The target is a Fibrobacter protein annotated as phage tail assembly chaperone E (or 41, or 14), and the sequence used may be a single domain of it.

Target sequence: MQYKFKKPFKFGNETIETVELKEEFNTGDMIRITNAEGTGDKMGAMLVAATGWPLPKVAQISIPDSIAISKIVTPFFGFGEAESLET

The site is mostly helical. It combines the hydrophobic side chains of target Met30, Ile33, Met43, Met46, Ile63, Ile67 and Phe77 with the polar Thr34, Thr39 and Thr74 and the positively charged Lys42 and Lys71.

The starting design is a 67-residue minibinder: SEELEREIAEIEEALRAAGPNDREVHFKLFQRALSVADEMHDEGEDVEEVLDLAMTALTRYFRALAS

Folding the sequences together gives this model.
């Protein structure tokens, strides 16, 4: 699923404007998020799981985009038990 | 805003009241906390507390899934 950033950013020699968000997550992703220490590291782990990007790259994602991506991808962890977000 | 602060208090209370196996409750509180965070950020308010609540709810949701 393609997501377009509200606030594009530079990483290396590239300007990052979009990302292909994963729609499948495994138990390892949930464990890494649960075991991360503190809110910032948990959000970082979730963004790594959603993007497949290394942590230094996801650290450049803006707060509004981090919230938006989190809202989009977390229903995929629920095996269809959670309703889709409509925002 | 006063409405957003009330929503935070309601989310915090609901997290205290929820049982460890209340998976859907924790997931819905996570989504609600993220929506509050988005609105608070748009208003220029600090989102640290509400994001802490969001991550607490998400962690409980994952623990309920694993049990």
């Amino acid at each position: 699923m393609q997501y377009k950033f509200k606030k594009p950013f530079k990483f290396g020699n590239e300007t990052i404007e979009t990302v292909e968000l994963k729609e499948e997550f495994n138990t390892g992703d949930m464990i890494r998020i649960t075991n991360a220490e503190g809110t910032g590291d948990k959000m970082g782990a979730m963004l790594v799981a959603a993007t497949g990007w290394p942590l230094p790259k996801v650290a450049q994602i803006s707060i509004p985009d981090s919230i938006a991506i989190s809202k989009i991808v977390t229903p995929f962890f629920g095996f269809g038990e959670a309703e889709s977000l409509e925002t | 805003s006063e409405e957003l602060e009330r929503e935070i208090a309601e989310i915090e209370e609901a997290l205290r009241a929820a049982g460890p196996n209340d998976r859907e409750v924790h997931f819905k509180l996570f989504q609600r906390a993220l929506s509050v965070a988005d609105e608070m950020h748009d208003e220029g308010e600090d989102v640290e507390e509400v994001l802490d609540l969001a991550m607490t709810a998400l962690t409980r949701y994952f623990r309920a899934l694993a049990s």

Its helix 2 lies along the target from Ile63 to Pro75, while helix 3 covers target Met30 to Met46 and reaches Phe77. All structures and binding outcomes here come from computation, not experiment. Each candidate is made from, and compared with, the template, meaning the best design so far.

## Candidate 1: A37V/L51M

A37V/L51M ranks lower than the template. Binder Val37 meets target Ile67 more fully than alanine does, and binder Met51 keeps leucine's contact with target Met43 while adding Thr39. The added contact does not explain the drop.

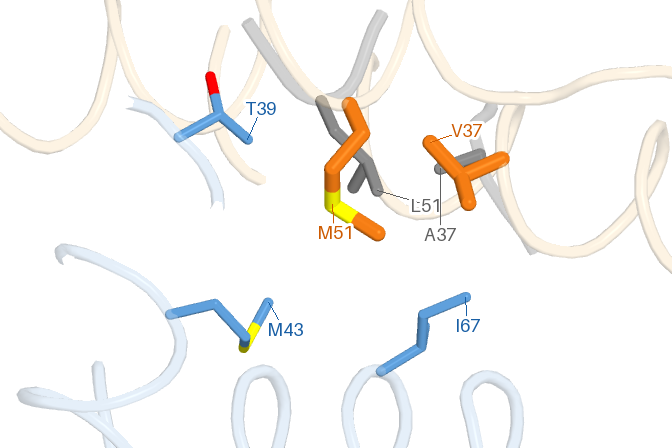
A37V/L51M beside target Thr39, Met43 and Ile67, with old side chains gray, new ones orange and target residues blue. In every panel, a dashed line is a polar contact in that particular model; only those that persist from model to model count as bonds in the text.

## Candidate 2: F30I/L51F

F30I/L51F scores about level with the template and is not kept. Binder Ile30 still rests on target Thr74, while binder Phe51 trades target Met43 for Ile63 and Ile67, perhaps exchanging one hydrophobic patch for a comparable one.

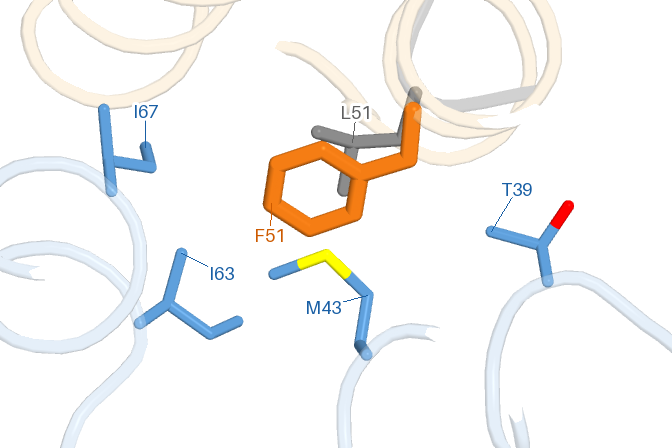
L51F among target Thr39, Met43, Ile63 and Ile67.

## Candidate 3: A37V/L51A

A37V/L51A is strongly disfavored by the calculation, which cannot place the binder reliably. Only position 51 differs from candidate 1, so alanine fares worse there than methionine, plausibly because a methyl group cannot reach the hydrophobic surface around target Met43.

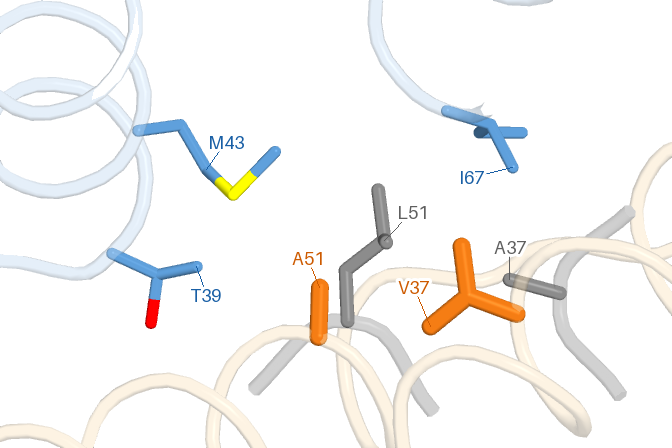
A37V/L51A with target Thr39, Met43 and Ile67.

## Candidate 4: R23Y/L51T

R23Y/L51T is expected to be a weaker binder. Binder Tyr23 gives up arginine's salt bridge to target Glu81, and the smaller, more polar Thr51 only grazes target Thr39 and Met43. Either loss could outweigh the new contacts made by binder Gln31 and Tyr61.

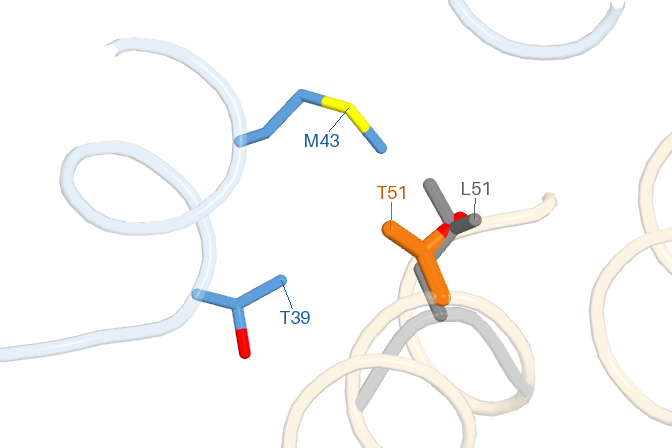
L51T near target Thr39 and Met43.

## Candidate 5: F27Y/S35D

F27Y/S35D ranks far higher and becomes the template. Binder Asp35 forms a salt bridge with target Lys71 in place of serine's hydrogen bond. Binder Tyr27 stays on target Thr74 but leaves Pro75. The charge pairing is a plausible source of the gain, though neither substitution is tested alone.

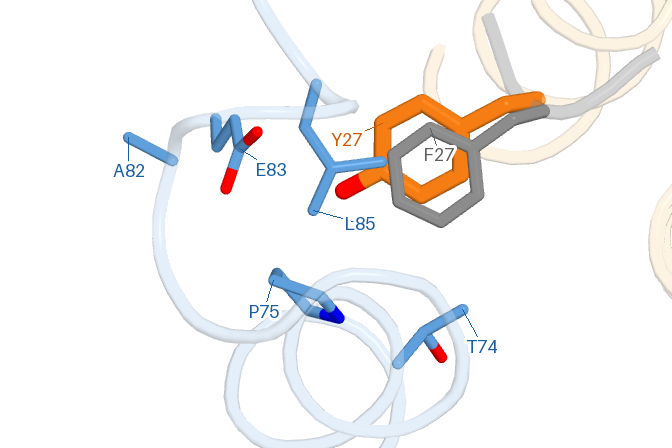
F27Y with target Thr74, Pro75, Ala82, Glu83 and Leu85.

## Candidate 6: R23M/F62L

R23M/F62L scores below the new template. Binder position 23 has no lasting contact before or after. Binder Leu62 keeps target Met30, Ile33 and Phe77 and adds Thr34, so the contacts offer no clear cause; an aromatic ring may simply fill this patch better.

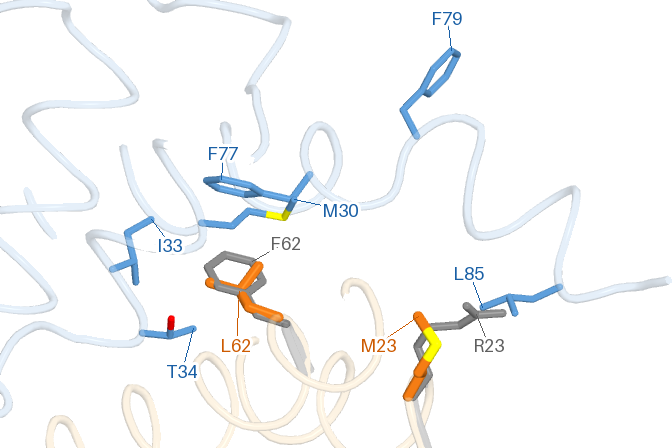
R23M/F62L with target Met30, Ile33, Thr34 and Phe77.

## Candidate 7: D38G/L65D

With D38G/L65D, the design ranks far lower. The template's Asp38 lies against target Ile67 and pairs with Lys71; glycine loses the salt bridge, hardly reaches Ile67 and tends to destabilize helices. Binder Asp65 drops leucine's contact with target Gly78, and binder Thr59 loses its hydrogen bond to target Lys42.

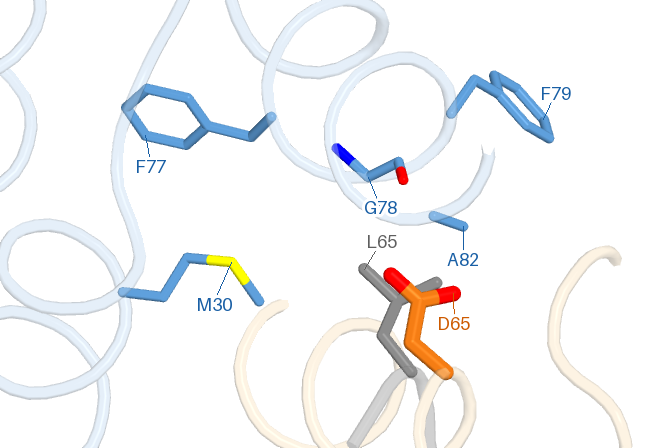
L65D near target Met30, Phe77, Gly78 and Phe79.

## Candidate 8: R23A/E24V

R23A/E24V scores far below the template. Neither binder position holds the target steadily, before or after. Binder Leu34 slips off target Ile67, but the contacts leave so large a fall unexplained.

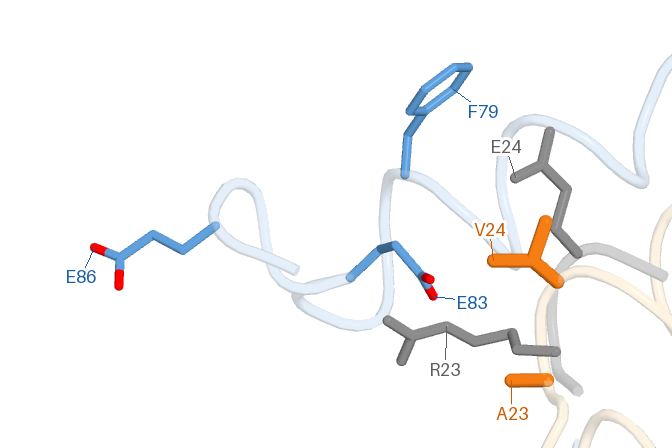
R23A/E24V with target Phe79, Glu83 and Glu86.

## Candidate 9: Q31E/D35Y

Q31E/D35Y is expected to be a much weaker binder. Binder Tyr35 leans on target Lys71 but cannot balance its charge, and binder Glu31 merely brushes target Thr74. Together with candidate 5, this suggests that the Asp35 salt bridge matters, although Glu31 may share the blame.

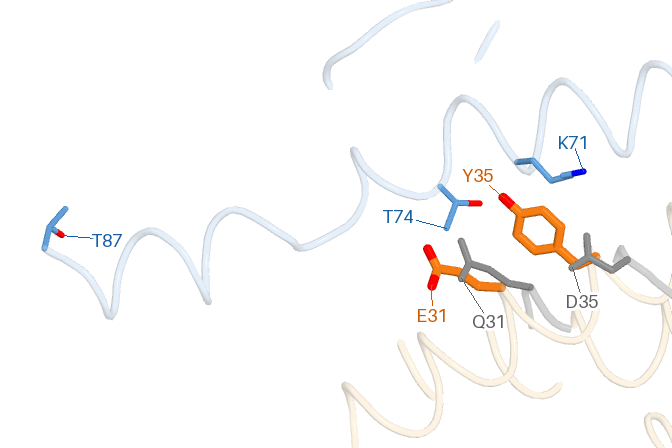
Q31E/D35Y beside target Lys71, Thr74 and Thr87.

## Candidate 10: R23P/Y27K

R23P/Y27K is disfavored by the calculation. Binder Lys27 still meets target Thr74, and binder position 23 remains unengaged. The cost may lie in losing the aromatic ring or in putting proline into a helix.

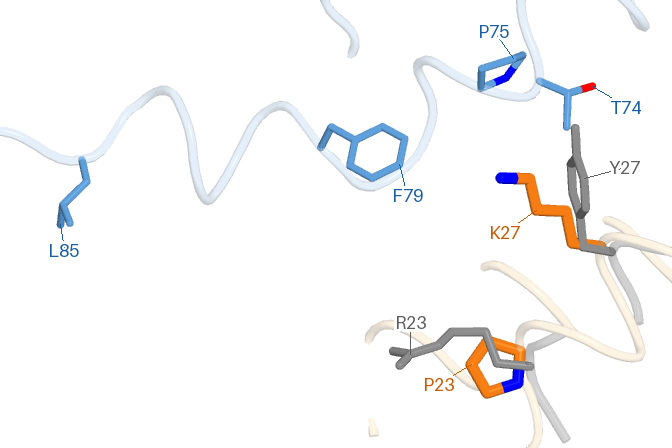
R23P/Y27K with target Thr74, Pro75, Phe79 and Leu85.

## Candidate 11: F30L/D52L

F30L/D52L ranks far lower. Binder Leu30 preserves the contact with target Thr74, but binder Leu52 cannot make aspartate's hydrogen bond to target Thr39. That loss may contribute, as may binder Tyr27 and Leu34 leaving target Thr74 and Ile67, respectively, despite new contacts elsewhere.

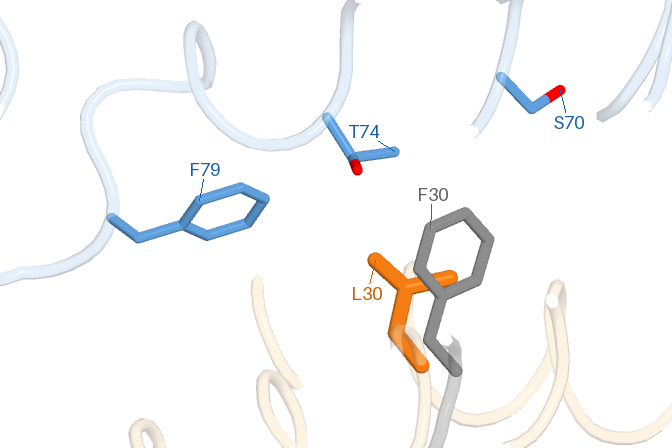
F30L beside target Ser70, Thr74 and Phe79.

## Candidate 12: E24R/T59V

E24R/T59V scores above the template and replaces it. Binder Val59 exchanges threonine's hydrogen bond to target Lys42 for packing against Thr34 and Lys42, whose nonpolar portions may suit valine. Binder Arg24, unlike glutamate, skims the target's tail at Ser84, Leu85 and Thr87. Binder Tyr27, Phe30 and Tyr61 also gain contacts, so the credit cannot be assigned.

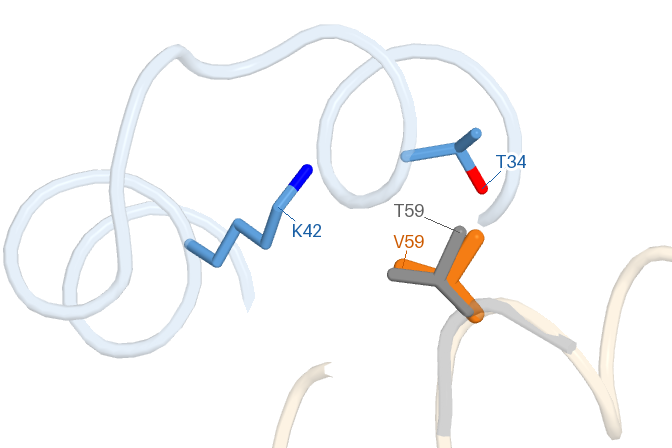
T59V next to target Thr34 and Lys42.

## Candidate 13: H41I/L51V

H41I/L51V ranks lower. Binder Ile41 retains histidine's contacts with target Ile63 and Pro64 and adds Ile67, which binder Leu34 loses. Binder Val51 meets target Thr39 instead of Met43, again hinting that a short side chain serves poorly here.

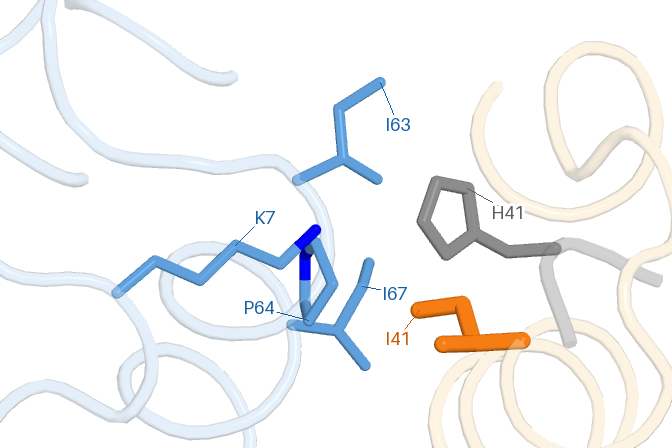
H41I with target Lys7, Ile63, Pro64 and Ile67.

## Candidate 14: Y27F/M55L

For Y27F/M55L, the expectation is a much weaker binder. Binder Phe27 keeps target Thr74 but loses Pro75 and Leu85. Binder Leu55 touches target Thr39, Lys42 and Met43 as methionine does, yet binder Phe30, Leu34 and Leu51 all shed contacts. The missing hydroxyl or leucine's branched shape could be altering the fit.

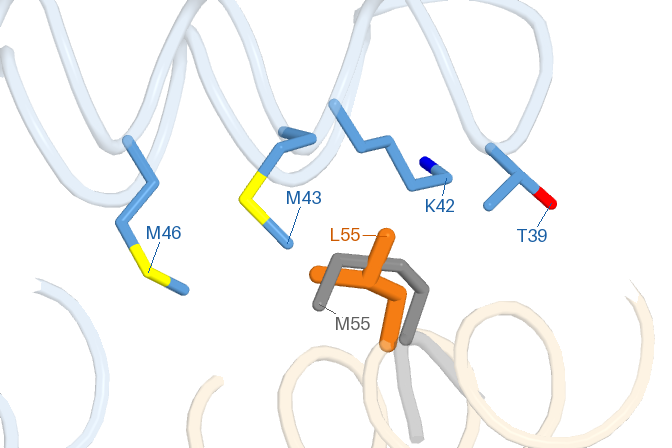
M55L among target Thr39, Lys42, Met43 and Met46.

## Candidate 15: R24T/Y61S

R24T/Y61S scores below the template. Binder Thr24 loses touch with the target's tail, and the small Ser61 meets target Phe79 where tyrosine covers Thr74 and Leu85. Binder Arg23 also loses a salt bridge to target Glu81, and binder Tyr27 leaves target Pro75 and Leu85, so a looser hold on this end may be responsible.

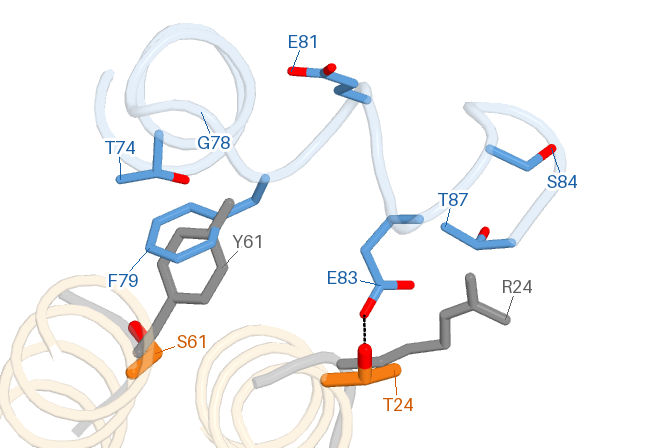
R24T/Y61S with target Thr74, Phe79, Glu81, Ser84 and Thr87.

## Candidate 16: R24Q/F30N

R24Q/F30N is favored by the calculation and is carried forward. Binder Gln24 only grazes target Thr87, and binder Asn30 just reaches target Thr74, where phenylalanine covers Ser70 and Thr74. Binder Gln31 gains a hydrogen bond to the backbone of target Lys71, and binder Leu58 reaches target Thr74. Meanwhile, binder Asp38 releases target Ile67 and Lys71, and binder Leu51 leaves target Met43. The smaller residue 30 may let the helices settle differently, but these mixed changes establish no cause.

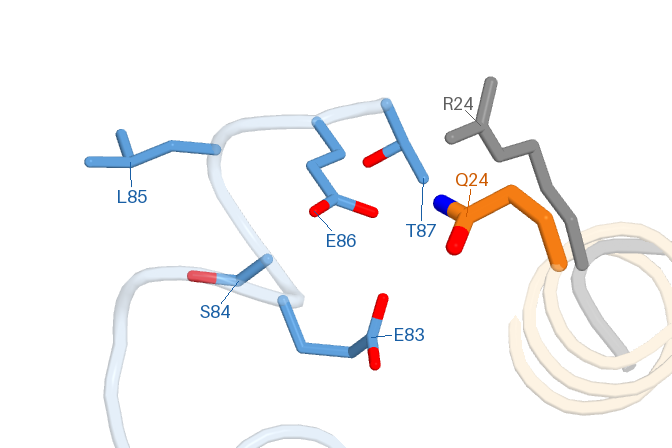
R24Q beside target Glu83 through Thr87.

## Candidate 17: Y61F/R63V

Y61F/R63V ranks about the same, and the template stands. Binder Phe61 keeps target Thr74 and adds Phe79, suggesting that the hydroxyl is dispensable here. Binder Val63 gives up only a faint contact with target Thr34.

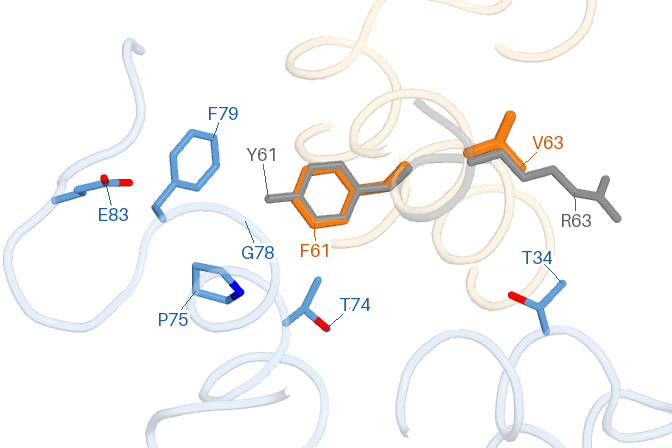
Y61F/R63V with target Thr34, Thr74 and Phe79.

## Candidate 18: D52N/F62H

D52N/F62H scores far below the template, and no dependable binding arrangement emerges. In the template, binder Asp52 hydrogen-bonds to target Thr39, and binder Phe62 sits among target Met30, Ile33 and Phe77. Removing the charge, placing polar histidine in a hydrophobic patch, or both could explain the result.

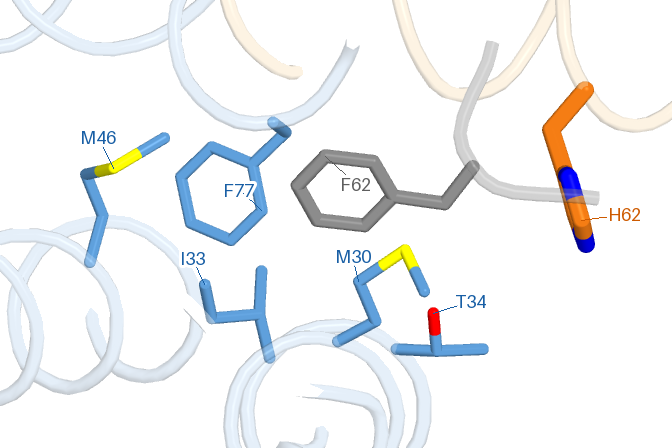
F62H laid onto the template's pose, with target Met30, Ile33, Thr34, Met46 and Phe77.

## The resulting design and what the target wants

The best design overall is candidate 16: SEELEREIAEIEEALRAAGPNDRQVHYKLNQRALDVADEMHDEGEDVEEVLDLAMTALVRYFRALAS

It carries E24Q/F27Y/F30N/S35D/T59V relative to the start, ranks far higher than that design, and has a confidently predicted interface.

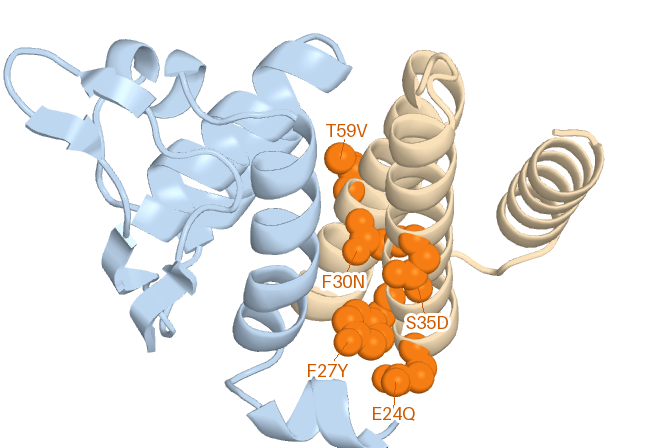
The final complex, with the target pale blue, the binder pale orange and side chains that differ from the start as orange spheres.

Because substitutions come in pairs, most preferences are inferences. On binder helix 2, the predictions favor an acidic residue at 35 opposite target Lys71 and tyrosine at 27 over target Thr74 and Pro75. Binder Leu34 supplies nonpolar contact around target Ile67, binder His41 covers target Ile63 and Pro64, and binder Gln31 bonds to the target backbone. Position 30 need not be aromatic.

On binder helix 3, they favor a largely hydrophobic face: Met55 against target Met43, Leu58 on target Met46, Val59 by target Thr34 and Lys42, an aromatic ring at 61 on target Thr74, and Phe62 and Leu65 around target Phe77. Binder Asp52 adds a hydrogen bond to target Thr39.

The predictions disfavor designs that shorten binder residue 51, neutralize Asp35 or Asp52, replace Phe62, put charge at 27 or 65, or bring glycine or proline into helix 2. They appear to reward side chains matched to the local surface more than extra contact for its own sake.